# Shaping a nanobody against a UPF0033 protein

A lysine projects from a helix of the target, a UPF0033 domain-containing protein from unclassified Planctomycetota, and places a positive charge among nonpolar neighbours. Every structure and binding effect described here is a computational prediction rather than a measurement.

Target sequence: MDVVRVDLRGVPCPLNLVKAKLAIEKIPVGDILEIDLDGGEPIRNLPVSLGRQGQEILETTKHENHFSLKVRRRL

Starting nanobody: QVQLVESGGGLVQPGGSLRLSCAASGFKSKDADMNWYRQVPGQGLEWVTSILAKDRPFYADSVKGRFTVSRDNPKSTVSLQMNSLKPEDTGVYYCMAEPDIFSSDKHWGQGTQVTVSS

A model of the two together, with the target as the first chain:
Amino acid sequence: MDVVRVDLRGVPCPLNLVKAKLAIEKIPVGDILEIDLDGGEPIRNLPVSLGRQGQEILETTKHENHFSLKVRRRL
Amino acid sequence: QVQLVESGGGLVQPGGSLRLSCAASGFKSKDADMNWYRQVPGQGLEWVTSILAKDRPFYADSVKGRFTVSRDNPKSTVSLQMNSLKPEDTGVYYCMAEPDIFSSDKHWGQGTQVTVSS
């Protein structure tokens, strides 16, 4: 199982959500996308928004200077 | 080798207009996400606008309705039409390319100065 990564650091709302959705649509259903995000509004809002859209939020991880989010494509 | 070259900056009075261009080479810019950021004096880098694949534009609230981003795929250029310019639009404008949504590589140009002042 390969984890696909996308870097959305420096990408604010609402553009980060648009890019995350586009990336999810490009992986097979059941596969995992790992998303790099800034702290603050991005890490606070993106997991909620993707979860409300039916995707599975697996985990968030705090790194020294940013966050990462693992999302499984369900739809 | 990826290269981005911004041009079109200058000095303009409040209420004026400028058109910036970003000439891209070394990748297929038609499939890339193309972005404009600005460095405002005394502040960090601020996202201004992006044009995604299929020419889908997105704008920061501070520029929505005044700025228009467009792409000319035959010329491998992205343009930023800036209307109704304000002093707070002053800064160095950078073009940034993301050739593939899964690419970790972000490619930046050198910047072009925009100054809005009486």

Numbering runs sequentially along each chain, without an antibody scheme. That lysine, target Lys19, forms salt bridges with binder Asp33 and Glu98. The binder's CDR2 loop covers target Leu15 and Val18, while CDR3 reaches from target Ala23 and Lys26 to a nearby strand and loop. All substitutions are in the binder, and each trial is compared with the reference, the best design so far.

## The helix and its neighbouring strand

Binder Leu52, in CDR2, rests against target Leu15. Would Leu52His boost affinity? No, predicted affinity goes down. The model finds no reliable pose, but a polar ring is plausibly a poorer partner for leucine.

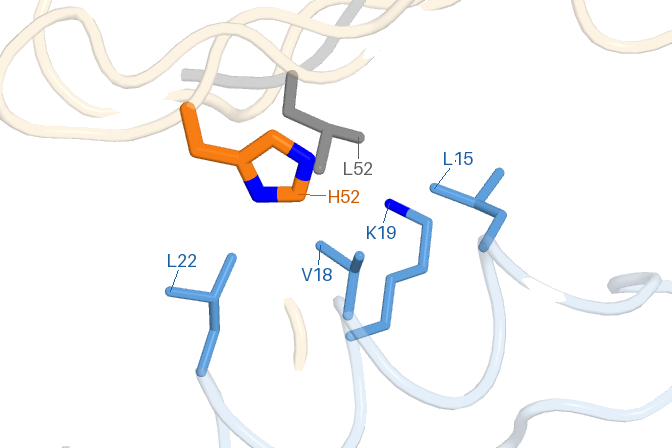
Leu52His, with the old side chain gray, the new one orange, and target Leu15, Val18, Lys19 and Leu22 blue. Each close-up shows one of several predicted models, with close polar atoms joined by dashes; the text follows the consensus of the predictions, so the two can differ.

In CDR3, Phe102 lies against target Val4, Ala23 and Lys26. What does Phe102Met do to binding? It is predicted to stay about the same, so the reference stands. Methionine keeps those partners and adds target Val6, suggesting that a flexible nonpolar chain can replace the ring. Meanwhile, binder Ile101 trades target Ala23 for Val6, and binder Lys106 gains contact with target Asp7.

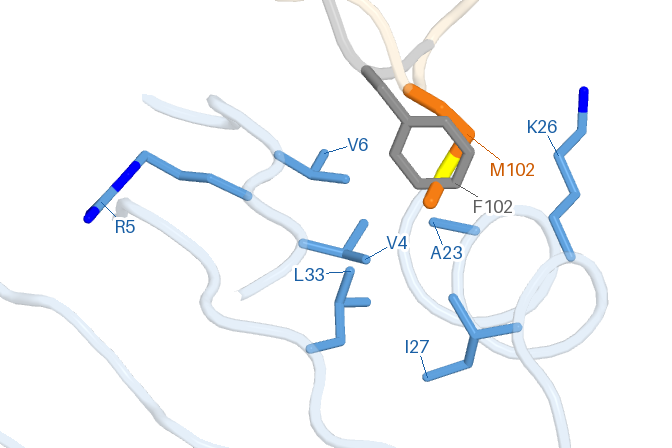
Phe102Met beside target Val4, Val6, Ala23 and Lys26.

Should Leu52Gln, which replaces the leucine facing target Leu15, be avoided? Yes, predicted binding drops sharply. No dependable pose emerges, though an amide probably gains little against a hydrocarbon surface that offers no hydrogen bonds.

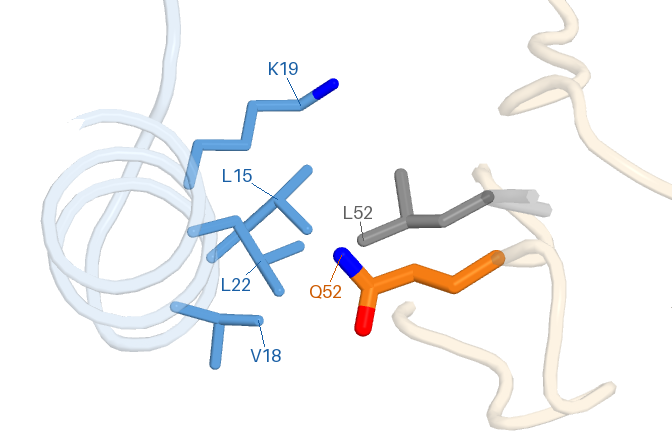
Leu52Gln beside target Leu15, Val18, Lys19 and Leu22.

Phe102Trp enlarges the ring that meets target Val4, Ala23 and Lys26. Should it go into an affinity-maturation round? No, it seems to undermine modelled binding. The pose is uncertain, and tryptophan may be too large for the space between strand and helix.

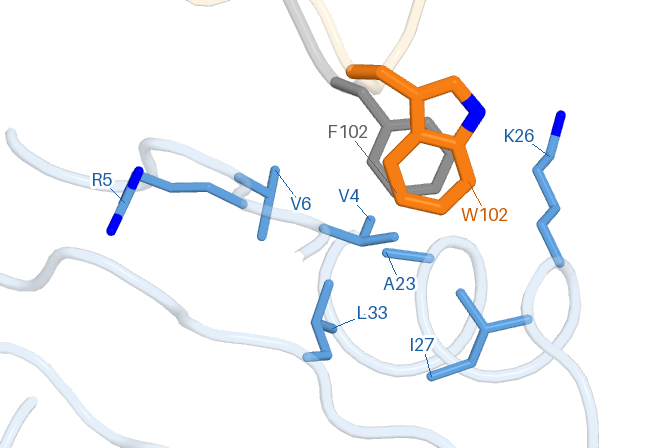
Phe102Trp beside target Val4, Ala23 and Lys26.

Ser104, in CDR3, only grazes target Asp7. Is it true that Ser104Thr would impair recognition? No, predicted recognition stays about steady, and the reference keeps serine. Threonine makes no lasting target contact, so its extra methyl group probably has nothing to cover.

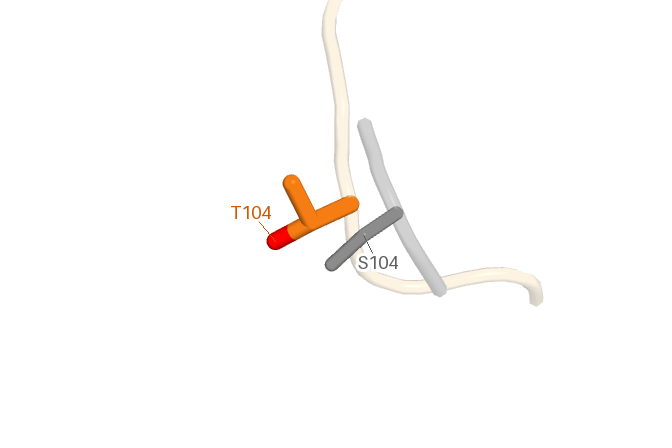
Ser104Thr, with no target residue close enough to be drawn.

Leu52Trp puts a large aromatic ring where leucine meets target Leu15. Would it raise affinity? No, computed affinity falls steeply, and the binder cannot be placed reliably. Taken with histidine and glutamine, this suggests that both shape and nonpolar character matter here.

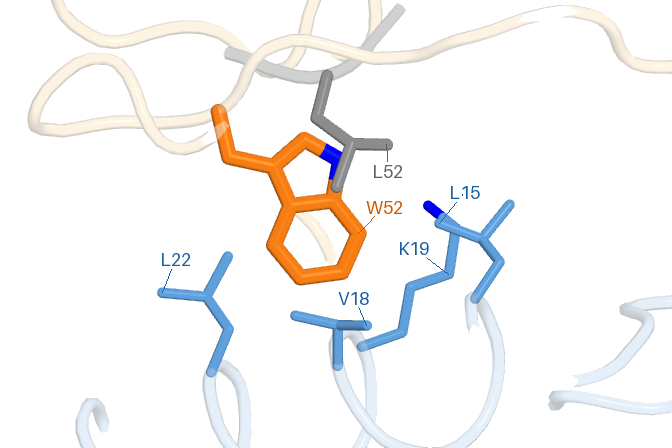
Leu52Trp beside target Leu15, Val18, Lys19 and Leu22.

## Along the helix face

Ile101, in CDR3, touches target Lys19 and Ala23. What is the consequence of Ile101Met? Predicted binding is enhanced, and this design becomes the reference. Methionine lies against target Leu22 and Ala23, and its unbranched chain may follow the helix surface more easily than isoleucine can.

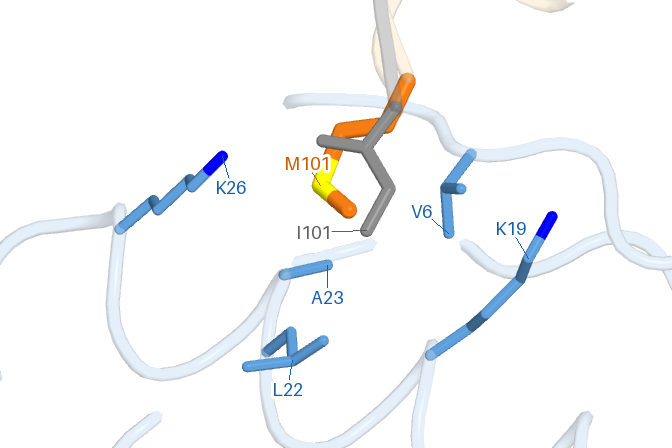
Ile101Met beside target Lys19, Leu22 and Ala23.

Arg56, in CDR2, just brushes target Val18. Should Arg56Ile be avoided? On this reference, yes: predicted binding drops. Isoleucine has no consistent target contact, perhaps because it lacks arginine's reach.

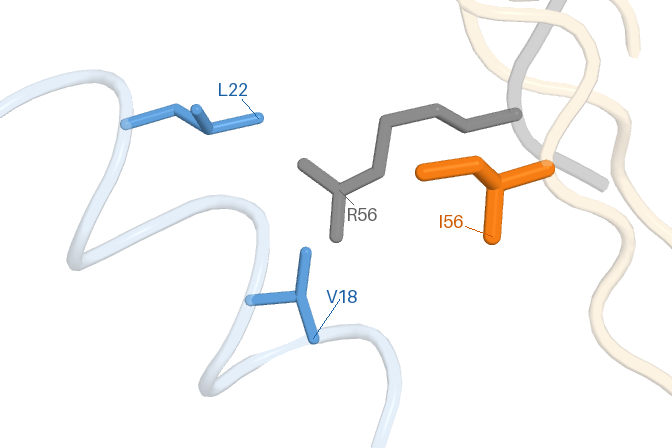
Arg56Ile beside target Val18 and Leu22.

Met101Trp replaces the methionine lying on target Leu22 and Ala23. Is it worth taking forward? No, it seems to undermine modelled binding severely. With no trustworthy pose, one can only infer that the rigid ring fits poorly where a flexible chain settles.

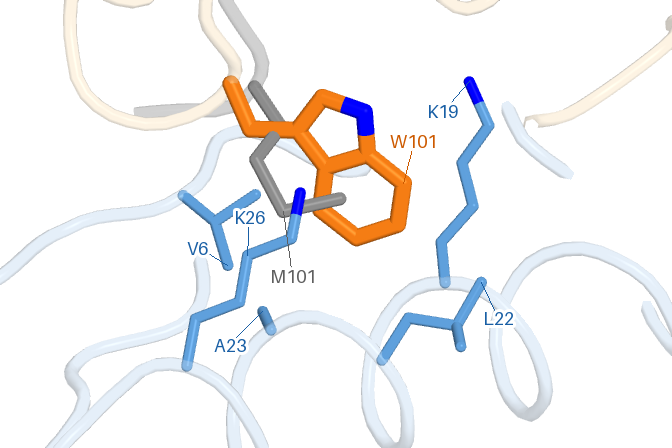
Met101Trp beside target Lys19, Leu22 and Ala23.

Met101Leu offers those same target residues a branched chain of similar size. Would it impair recognition? Yes, recognition is predicted to suffer. Leucine keeps target Leu22 and Ala23 and adds Val6, so the contacts alone do not explain the loss.

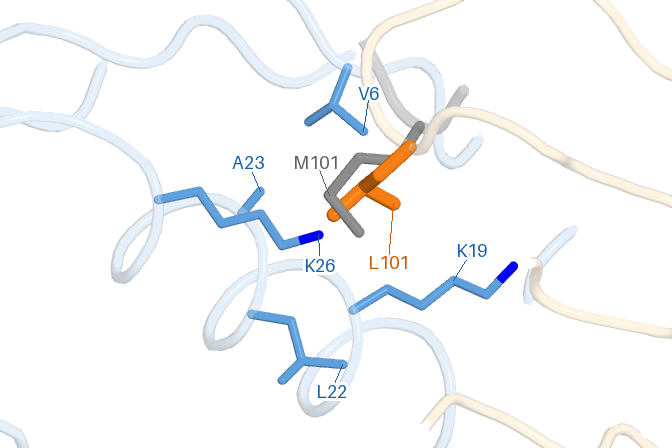
Met101Leu beside target Val6, Leu22 and Ala23.

Asp33, in CDR1, forms a salt bridge with target Lys19. Would Asp33Thr increase affinity? No, expected affinity goes down. Threonine hardly reaches the lysine, and losing the charge pair is the likely cost.

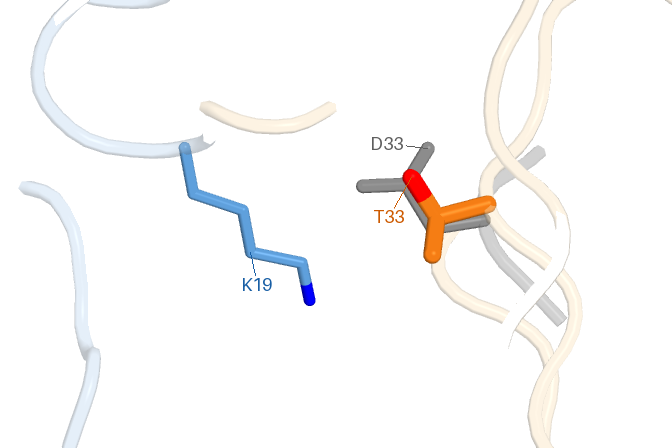
Asp33Thr beside target Lys19.

In CDR2, Ser50 skims target Leu15 and Arg56 skims target Val18, while binder Leu52 covers the former and binder Phe58 covers both. What do Ser50Arg, Leu52Val, Arg56Trp and Phe58Trp do together? Predicted binding is greatly reduced, and no clear pose results. Added bulk may crowd the helix, but no single substitution can be blamed.

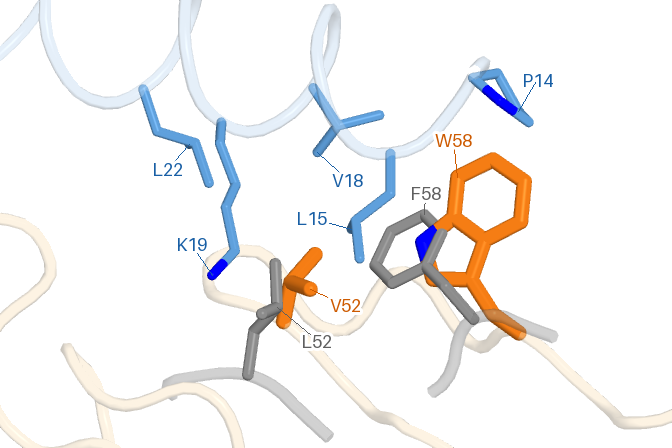
Phe58Trp and Leu52Val beside target Pro14, Leu15 and Val18.

## Where the strand becomes a loop

In the reference, Lys106 of CDR3 lies against target Asp7 and forms a salt bridge with it. Should Lys106Arg be avoided? No, it boosts predicted binding and joins the reference. Arginine instead hydrogen-bonds to the backbone of target Asp7 and Arg9. Its broad guanidinium group can probably span backbone oxygens that lysine's amine cannot reach together.

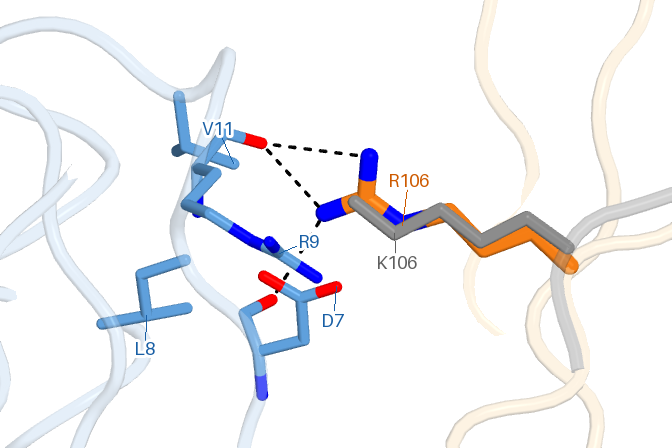
Lys106Arg beside target Asp7, Leu8, Arg9 and Val11.

## The helix and its flanks

In CDR2, Lys54 and Pro57 have no regular target partner, Arg56 lightly touches target Val18 and Leu22, and binder Phe58 covers target Leu15 and Val18. Should Lys54Glu, Arg56Ile, Pro57Thr and Phe58Val go forward together? Yes, they seem to boost modelled binding, and all enter the reference.

Binder Glu54 forms a salt bridge with target Lys26 and, like binder Ile56, rests on target Leu22. Binder Val58 keeps phenylalanine's partners, while Thr57 finds none. Elsewhere, binder Trp47 gains target Pro14, and binder Ser50 takes over from Leu52 against target Leu15. The charge reversal plausibly helps, but the credit belongs to the group. Arg56Ile alone hurts an earlier reference, so it either depends on its surroundings or is outweighed here.

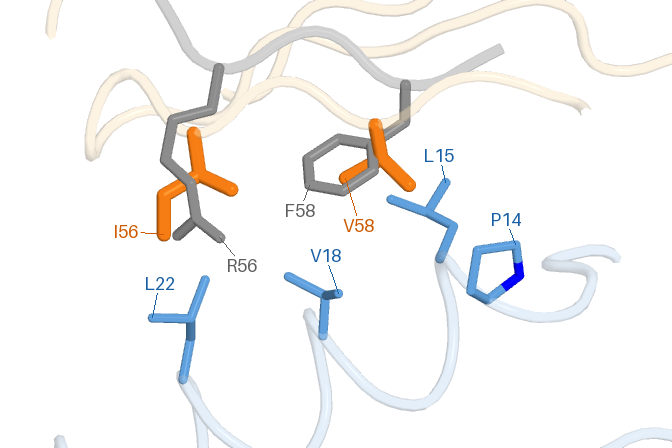
Phe58Val and Arg56Ile beside target Pro14, Leu15, Val18 and Leu22.

Binder Met101 now touches target Ala23 and Lys26. Would Met101Trp impair recognition in this setting? Yes, predicted recognition is impaired. Tryptophan keeps those partners and adds target Val4, but binder Phe102 loses target Ala23 and Lys26. The adjacent rings appear to compete for one surface.

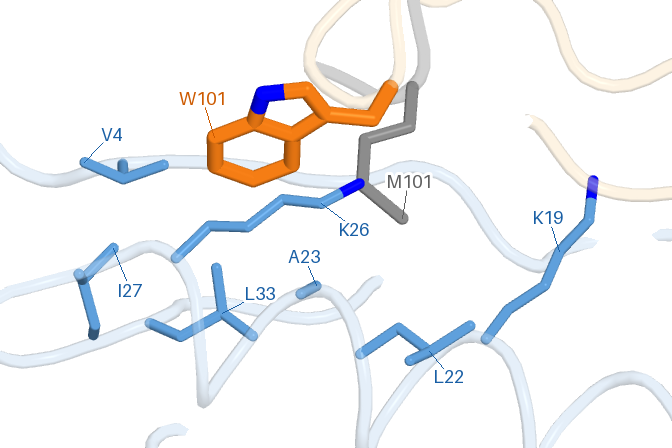
Met101Trp beside target Val4, Ala23 and Lys26.

Asn35, in CDR1, makes only glancing contact with target Leu15 and Lys19. Would Asn35Asp boost affinity? No, computed affinity goes down, even though aspartate forms a salt bridge with target Lys19. Binder Asp33 and Glu98 already serve that lysine, so another acid may bring repulsion, or cost more to strip of water than it repays.

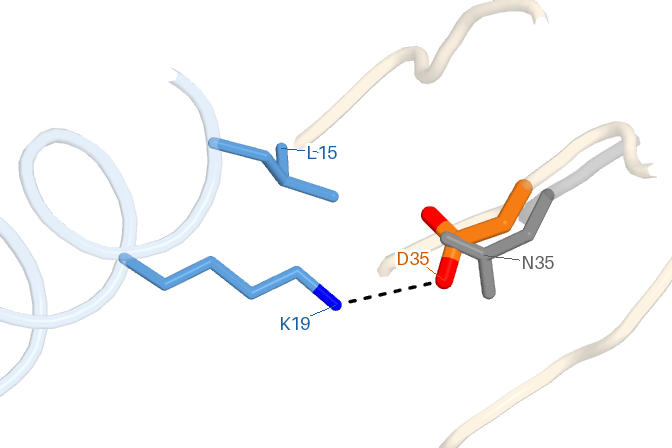
Asn35Asp beside target Leu15 and Lys19.

Phe102Tyr adds a hydroxyl to the ring touching target Val4, Ala23 and Lys26. How does binding respond? It is predicted to weaken. Tyrosine retains only target Val4, although binder Leu52 gains target Lys19. The hydroxyl may be hard to accommodate, shifting the ring off the helix.

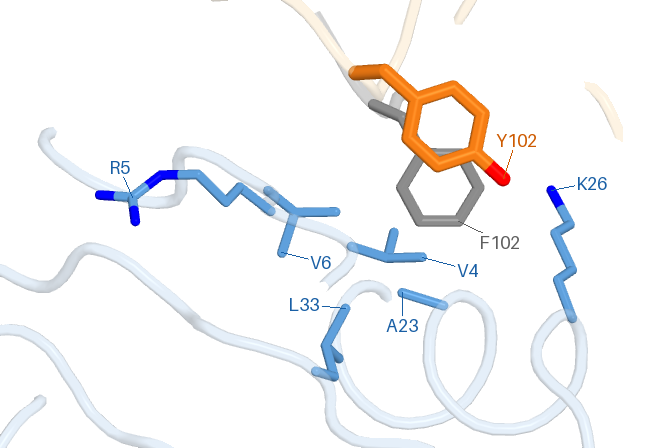
Phe102Tyr beside target Val4, Ala23 and Lys26.

Lys30, in CDR1, has no sustained contact with the target. Should Lys30Ser be avoided? Not necessarily: it is predicted to be roughly neutral, and the reference keeps lysine. Serine also finds no partner, probably because the position lies outside the interface.

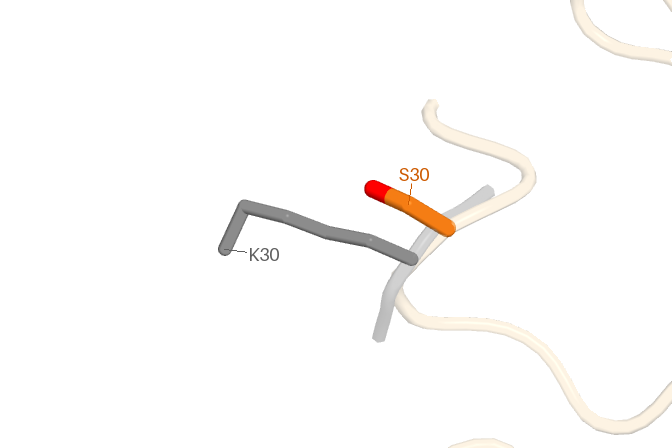
Lys30Ser, with no target residue close enough to be drawn.

Phe102Pro removes the aromatic ring from target Val4, Ala23 and Lys26. Does it belong in an affinity-maturation round? No, it seems to undermine predicted binding badly. Proline touches only target Val6, and binder Met101 loses target Ala23 and Lys26. Its small size and constrained backbone probably disturb this stretch of CDR3.

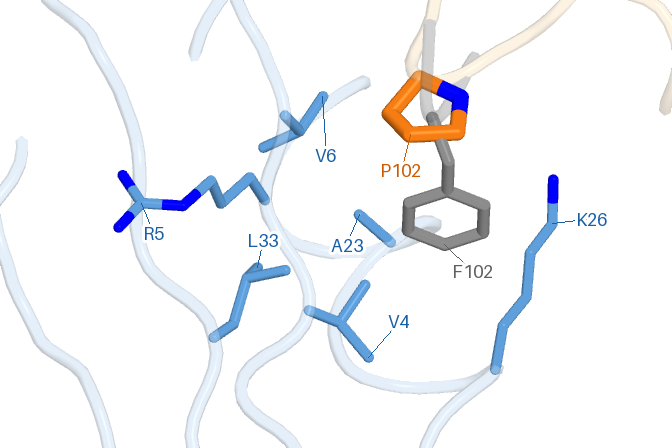
Phe102Pro beside target Val4, Val6, Ala23 and Lys26.

## The whole interface

The best design carries Ile101Met, Lys106Arg and the group Lys54Glu, Arg56Ile, Pro57Thr and Phe58Val. It is predicted to bind far better than the starting nanobody, with moderate confidence in the modelled interface.

Final nanobody: QVQLVESGGGLVQPGGSLRLSCAASGFKSKDADMNWYRQVPGQGLEWVTSILAEDITVYADSVKGRFTVSRDNPKSTVSLQMNSLKPEDTGVYYCMAEPDMFSSDRHWGQGTQVTVSS

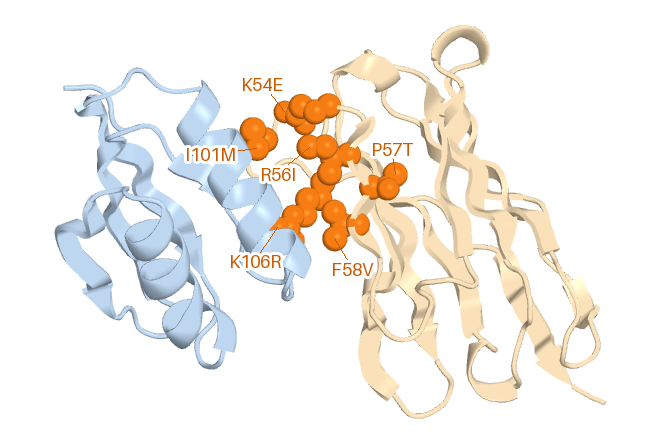
The final complex, with the target pale blue, the binder pale orange and side chains that differ from the start as orange spheres.

The predictions favor nonpolar cover along the target helix, with carefully placed charges. Binder Asp33 and Glu98 pair with target Lys19, and binder Glu54 with target Lys26. Binder Trp47, Ser50 and Val58 surround target Leu15, while binder Ile56 meets target Leu22, though the CDR2 substitutions are supported only as a set. In CDR3, the predictions favor flexible methionine at 101, phenylalanine at 102 (methionine does about as well in the starting design), and arginine at 106 to engage the target backbone.

They argue against histidine, glutamine or tryptophan at binder position 52, leucine or tryptophan at 101, and tryptophan, tyrosine or proline at 102. Around target Lys19, they favor keeping the acid at binder position 33 without adding another at 35.